The starting design is an antibody Fv set against an MSP domain-containing protein from Flavipsychrobacter stenotrophus. All structures and binding effects described here are computed predictions, not measurements.

Target: MSNSIPQVKLANVDSAHTTFATILTNPRLTTGLPNCKVTEFTISFTIKDGKTFGPYPTHGNMLTDEQKIVLKNIRNEHVRILVERINIRCDEQDFQPKNIVLDF

Starting design: VH: EVQLLESGPELVRLGASVKVSCKASGYTFTDNHMYWVKQSHGKSLEWIGYINPYIDRTSYNQKFKGKATLTVDKSSSTAFMHLNSLTSEDSAVYYCARDFYDPVSGKIDAYWGQGTSVTVSS VL: DIVMTQAAPSVPVTPGESVSISCRSSKSLDESDLVTYLYWFLQRPGQSPQLLIYRASNRASGVPDRFSGSGSGTAFTLRISKVEAEDVGVYYCMQDKTRQLTFGGGTKLDVK

Backbone model:
Amino acid sequence: MSNSIPQVKLANVDSAHTTFATILTNPRLTTGLPNCKVTEFTISFTIKDGKTFGPYPTHGNMLTDEQKIVLKNIRNEHVRILVERINIRCDEQDFQPKNIVLDF
Amino acid sequence: EVQLLESGPELVRLGASVKVSCKASGYTFTDNHMYWVKQSHGKSLEWIGYINPYIDRTSYNQKFKGKATLTVDKSSSTAFMHLNSLTSEDSAVYYCARDFYDPVSGKIDAYWGQGTSVTVSS
Amino acid sequence: DIVMTQAAPSVPVTPGESVSISCRSSKSLDESDLVTYLYWFLQRPGQSPQLLIYRASNRASGVPDRFSGSGSGTAFTLRISKVEAEDVGVYYCMQDKTRQLTFGGGTKLDVK
Repeated sequence: MSNSIPQVKLANVDSAHTTFATILTNPRLTTGLPNCKVTEFTISFTIKDGKTFGPYPTHGNMLTDEQKIVLKNIRNEHVRILVERINIRCDEQDFQPKNIVLDF
Repeated sequence: EVQLLESGPELVRLGASVKVSCKASGYTFTDNHMYWVKQSHGKSLEWIGYINPYIDRTSYNQKFKGKATLTVDKSSSTAFMHLNSLTSEDSAVYYCARDFYDPVSGKIDAYWGQGTSVTVSS
Repeated sequence: DIVMTQAAPSVPVTPGESVSISCRSSKSLDESDLVTYLYWFLQRPGQSPQLLIYRASNRASGVPDRFSGSGSGTAFTLRISKVEAEDVGVYYCMQDKTRQLTFGGGTKLDVK
């Protein structure tokens, strides 16, 4: 009976540490449940000196072309990615999963 | 230029309902959430809820569930807040506020309506 | 709900001097070491609130350099250097970590 909110992953990454190529190859959020879809999220990119790009509120489950361009421009930095304010819709019910923190 | 224009002051009777409007211009209306905030005279700000106009999803402060209903009309870029069963505690200034995040540039800009005074009289 | 406390209801200040306004939260507003979900607003007399600081330490667009925010965890400070007459108003902290947004009680800056 006790069900946690479905997990969301960026680029299907299971660990907190990944690569720029992994993110760019699959720049989307997924749930792993066929009846659930990511409907919105907010993403930001922070580099080592503390400078943050974003936050970028986003409709749907895909990084926008503009966001991919930002990420490409900082691809040689140590980039920490925060995905927050995620909404998933499962059938007709909304859920707010935990934030995602990744780096490359 | 982003602008939020709220409807004018309301004087309403105890037990009645009121609908406050917030006309948005200067940006794509469905790109941002619209927040509603209450400020009673001499008191702090209270968040009422927000609506995501892209998918019509609402989220409410538990205190205002059953009191406030948030809707939008996408064709007119207008957000609405309906308050029912008014009591003297509902007398306040009500603000609409677009969330601060620009989905393209990532810049943070503050955009609030001018406020709508609601006065509940016996 | 996360309770936001501004212990000082008002602070007097002379133009040209600096002032600090404090805010505390009942729970940490940090998400990792990446973001702190703390915001500062100014409401000038007769006006709508204006965002000054987002995410604890970042100035919103068009906000002068004399405004700065600091703090993490549960304790936060808004500093205003070289206070000007137009800085009069009520300053509110706010958190949005839980999506159940809460505001502090406000601190009135009384510019003499």

Binder residues are marked HC (heavy chain) or LC (light chain), and numbering runs sequentially along each chain.

The Fv lies across several target strands and their adjoining loops. HC H33, N52 and R57 converge on target E40, while HC Y101, P103 and I108 cover target P55 and P57. The light chain forms salt bridges from LC D33 to target R80, LC R55 to target E84 and LC D96 to target R85.

## Step 1

Scoring HC D31F with LC E31T gives a predicted verdict of strongly detrimental. HC D31, in CDR-H1, only grazes target H59, whereas LC E31, in CDR-L1, hydrogen-bonds to target N99. Threonine may be too short to keep that bond, but the variant has no reliable pose, and either swap could be responsible.

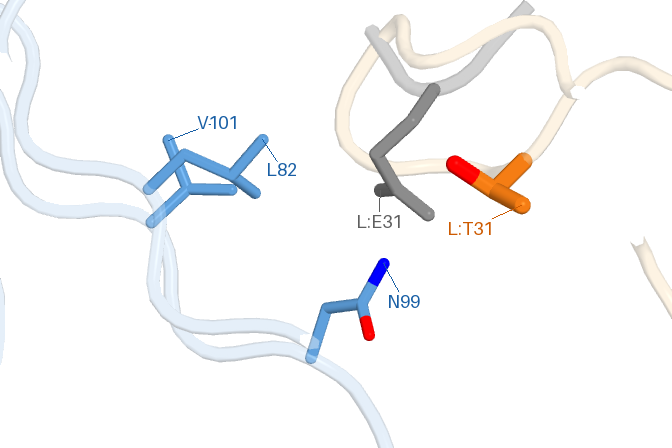
LC E31T near target L82, N99 and V101, with the old side chain gray, the new one orange and the target's residues blue. In every panel, a dashed line is a polar contact in that particular model; some don't hold up in repeat predictions, and the text doesn't count them.

## Step 2

In the HC N52E/LC Y37R variant, predicted recognition of the target is far poorer than in the running best. HC N52 hydrogen-bonds to target E40, so glutamate there would put two acids together. LC Y37R removes a ring that rests against target E84 and hydrogen-bonds to it and to target N99. No dependable pose emerges to separate these effects.

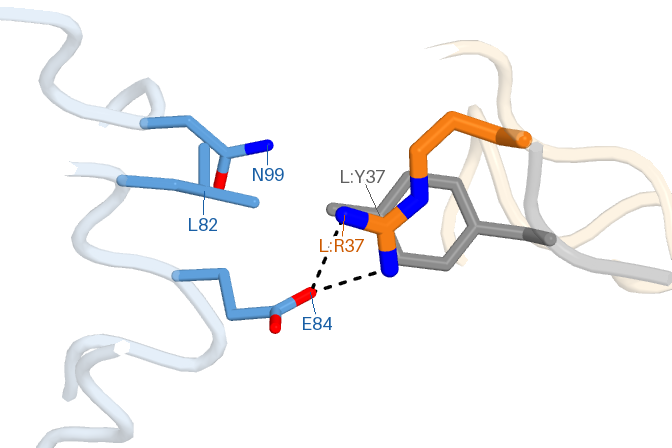
LC Y37R with target L82, E84 and N99.

## Step 3

The change is HC D31L/Y101D, and the modelled hold on the target is much looser. HC Y101, in CDR-H3, lies against target P55 and P57, and a small charged aspartate is a poor substitute for a ring against proline. That probably matters more than the marginal HC D31 contact, though the binder's placement is too uncertain to tell.

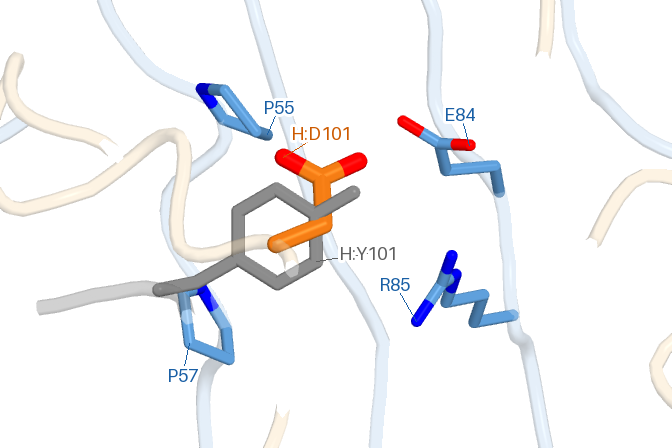
HC Y101D laid onto the earlier design's pose, with target P55, P57, E84 and R85.

## Step 4

Under HC V104R with LC K97Y, predicted affinity moves upward. Neither original residue, in CDR-H3 or CDR-L3, touches the target consistently. Afterwards HC R104 just brushes target Y56 and LC Y97 still makes no lasting contact, so the contacts do not explain the gain. Both swaps join the running best.

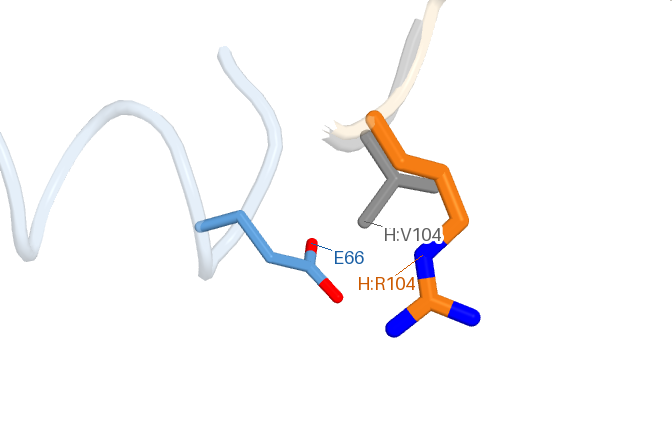
HC V104R with target E66.

## Step 5

HC S105T is predicted to be inconsequential. Serine and threonine both skim target Y56, so the extra methyl group seems to find little to do at this edge of CDR-H3. The running best keeps serine.

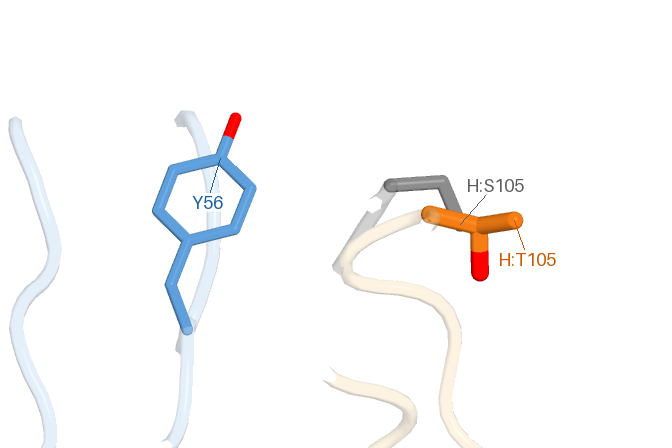
HC S105T beside target Y56.

## Step 6

With HC Y101E and LC R99Q, computed recognition falls far below that of the running best, and no trustworthy pose is found. An acid again replaces the ring over target P55 and P57, possibly also clashing in charge with nearby target E84. The arginine that LC R99 lays against target R85 and Q96 goes too, so the cost may be shared.

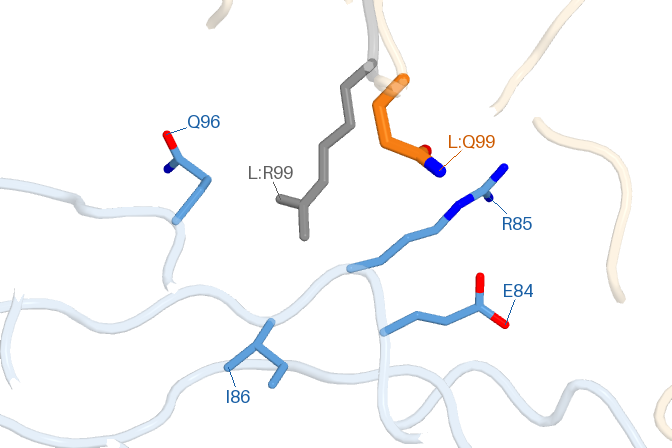
LC R99Q laid onto the earlier design's pose, with target E84, R85, I86 and Q96.

## Step 7

The change to HC Y101H with LC Y39A loosens the predicted hold. Histidine still rests against target P55 and P57, consistent with a ring suiting that surface. Alanine gives up the faint contact of LC Y39 with target R85. The loss could come from the smaller ring, the space left in CDR-L1, or both.

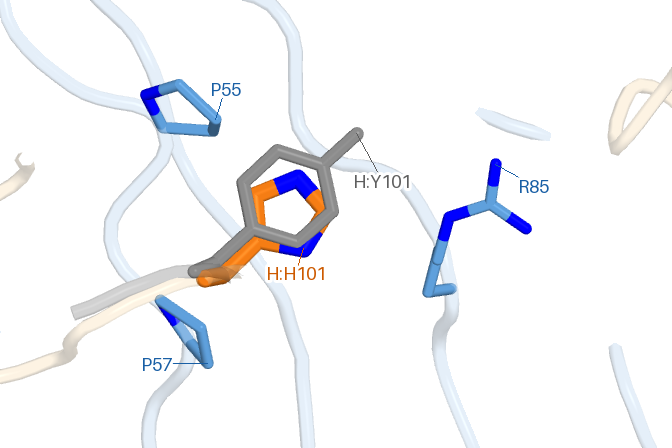
HC Y101H with target P55, P57 and R85.

## Step 8

Under HC Y54L/R57F, both in CDR-H2, expected affinity drops sharply. Leucine keeps the contact with target H59. Phenylalanine lies against target D94 and Q96 but cannot replace arginine's salt bridge to target E40 or its hydrogen bond to target N87, a plausible source of the drop. The pose also shifts, breaking the HC T30 backbone bond to target H59 and the LC R55 contact with target P55.

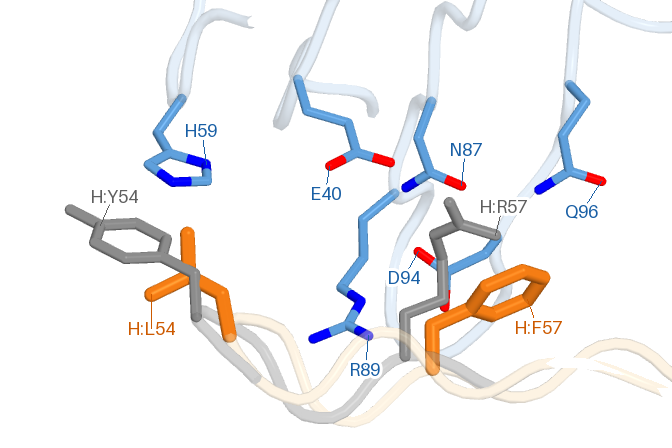
HC R57F and Y54L with target E40, H59, N87, R89, D94 and Q96.

## Step 9

The predicted verdict on LC Y37W is strongly detrimental. Tyrosine both leans on target E84 and hydrogen-bonds to it, and this swap alone leaves the binder without a credible pose. Tryptophan is bulkier and lacks the hydroxyl, which suggests that the site needs tyrosine's particular fit rather than just any aromatic.

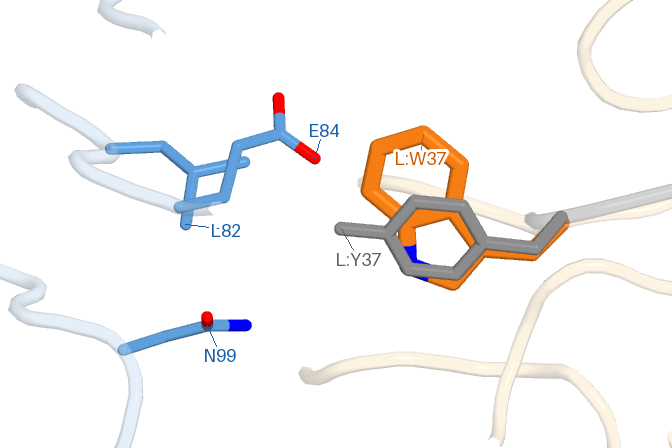
LC Y37W laid onto the earlier design's pose, with target L82, E84 and N99.

## Step 10

In the LC Y39K/R55L variant, modelled recognition is much poorer than in the running best. Leucine cannot form the salt bridge from LC R55, in CDR-L2, to target E84, and lysine brings a positive charge to a position bordering target R85. Either could hurt, and the predicted placement is too uncertain to say which.

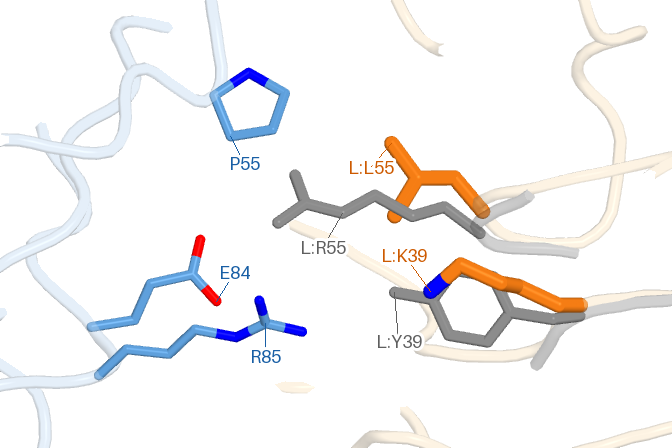
LC R55L and Y39K laid onto the earlier design's pose, with target P55, E84 and R85.

## Step 11

The change is HC S105P with LC Q100P, and the predicted hold is tighter. HC P105 grazes target Y56 as serine did, and LC position 100 has no stable contact before or after.

The differences appear elsewhere. HC Y35 gains a hydrogen bond to target R85, and HC Y101 gains one to target E84 along with contact to target T42. LC R55 comes away from target P55, and LC R99 no longer rests against target R85. Proline restricts the backbone, so one or both swaps may reshape the CDR3 loops. Both are carried forward.

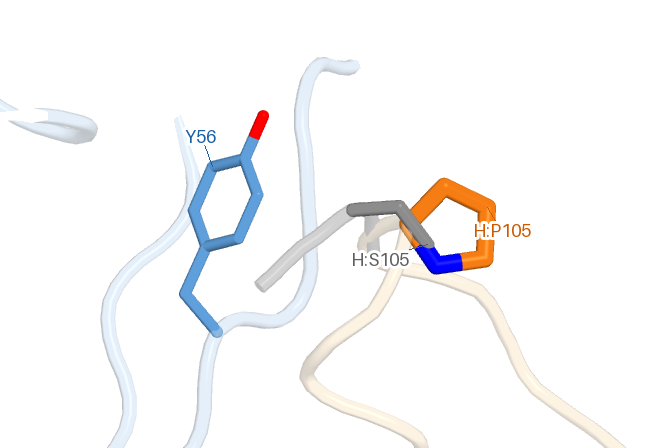
HC S105P beside target Y56.

## Step 12

Under HC D31V/Y54F, computed affinity moves steeply downward. Valine loses the slight touch on target H59, while phenylalanine stays against it. The HC T30 backbone bond to target H59 and the HC P103 contact with target P57 disappear, and HC R57 leaves target E40 for the like-charged target R89. Modest swaps here appear to unsettle their neighbours, and new light-chain contacts do not compensate.

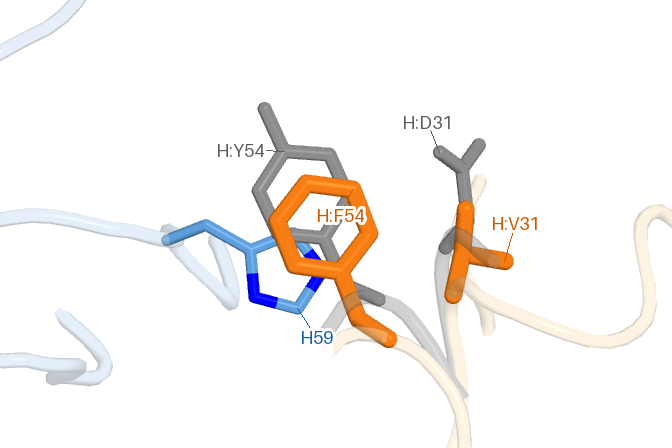
HC Y54F and D31V with target H59.

## Step 13

Scoring LC E31D/D96T returns a strongly detrimental prediction, with no convincing pose. Aspartate keeps the charge of LC E31 but may not reach target N99. Threonine removes the CDR-L3 acid that pairs with target R85. The two costs cannot be separated.

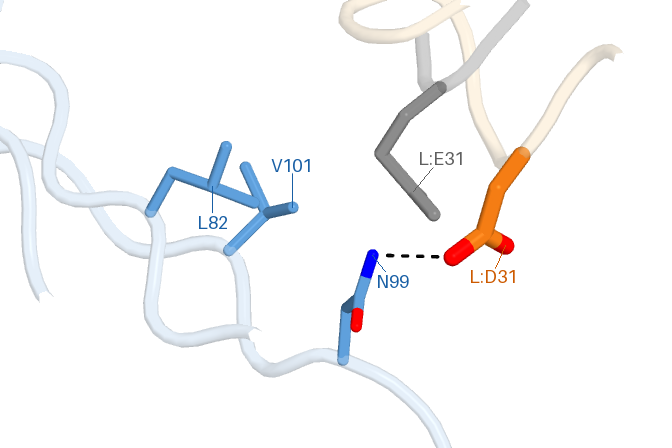
LC E31D with target L82, N99 and V101.

## Step 14

In the HC Y101L variant, predicted recognition is poorer than in the running best. Tyrosine by now spans target T42, P55, P57, E84 and R85 and hydrogen-bonds to target E84, whereas leucine only skims target R85. HC T30 and R57 also lose their bonds to target H59 and E40. This lone swap suggests that the tyrosine helps seat the wider heavy-chain interface.

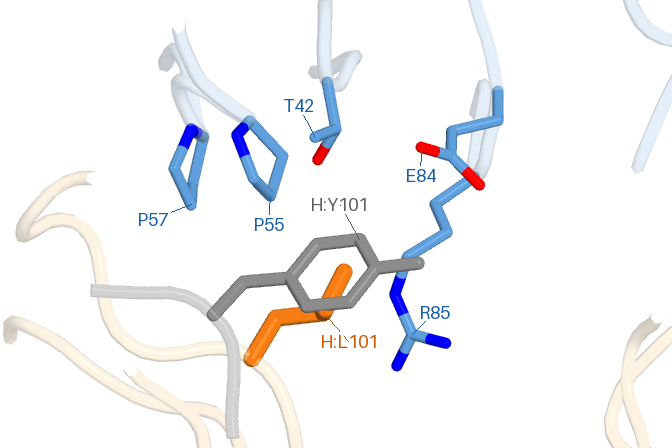
HC Y101L with target T42, P55, P57, E84 and R85.

## Step 15

The change HC P105S/G106S leaves the modelled hold neither tighter nor looser. HC position 105 loses its faint contact with target Y56, while HC S106 sits more firmly against target G54 and Y56 than glycine did. LC R99 also gains a hydrogen bond to target Q96. Gains may offset losses, or the proline may be dispensable. The running best is unchanged.

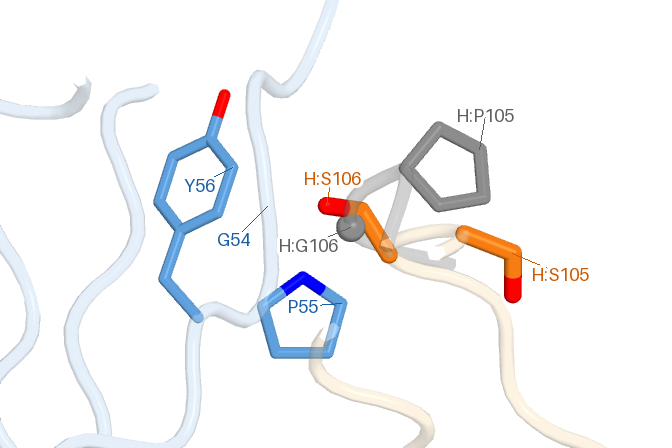
HC G106S and P105S with target G54, P55 and Y56.

## Step 16

Under HC I55D, predicted affinity rises. The CDR-H2 isoleucine only brushes target T39, and aspartate makes no persistent contact, so contacts do not account for the result. A polar residue may simply suit this peripheral position better than a hydrophobic one. The swap enters the running best.

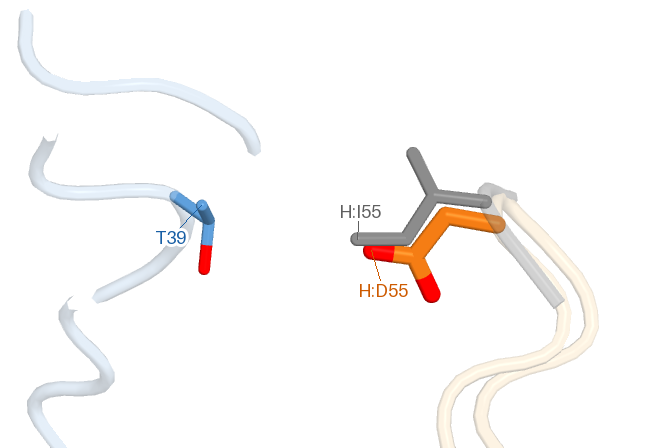
HC I55D near target T39.

## Step 17

The computed verdict on LC D33E is detrimental. Aspartate forms a salt bridge with target R80, but glutamate holds no steady contact, and neighbouring LC S32 loses its hydrogen bond to the same arginine. Since the charge is unchanged, the extra methylene probably spoils the geometry. Aspartate stays.

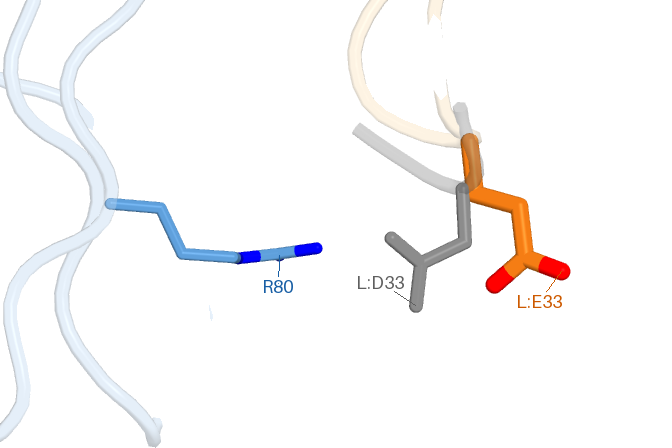
LC D33E with target R80.

## The resulting design

The best design overall carries HC I55D/V104R/S105P and LC K97Y/Q100P. It is predicted to bind far better than the start, with a confidently modelled interface.

Final design: VH: EVQLLESGPELVRLGASVKVSCKASGYTFTDNHMYWVKQSHGKSLEWIGYINPYDDRTSYNQKFKGKATLTVDKSSSTAFMHLNSLTSEDSAVYYCARDFYDPRPGKIDAYWGQGTSVTVSS VL: DIVMTQAAPSVPVTPGESVSISCRSSKSLDESDLVTYLYWFLQRPGQSPQLLIYRASNRASGVPDRFSGSGSGTAFTLRISKVEAEDVGVYYCMQDYTRPLTFGGGTKLDVK

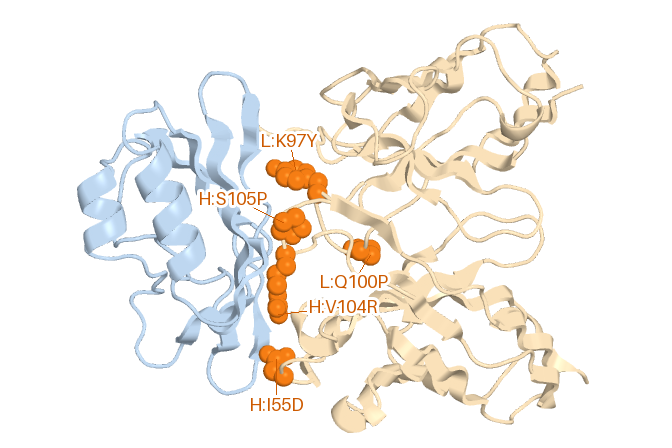
The whole final complex, with the target pale blue, the binder pale orange and the side chains that differ from the start as orange spheres.

## What the target wants

The predictions favor matched charges and hydrogen bonds around a central aromatic. Target E40 takes donors from HC H33 and N52 and a positive charge from HC R57. Target E84 takes LC R55 and the hydroxyls of LC Y37 and HC Y101, whose ring also covers target P55 and P57. Target R85 pairs with the acids HC D99 and LC D96, and target R80 with the short acid LC D33. At the edges, HC Y54 lies against target H59 and LC E31 reaches target N99.

Single swaps support keeping HC Y101, LC Y37 and LC D33, while evidence for the other tested contacts comes from paired swaps. The predictions argue against removing salt bridges, placing like charges together or assuming that a similar side chain will fit. The predicted gains all come from positions with little or no direct contact, so the favored approach is to preserve the core and vary the loop residues around it.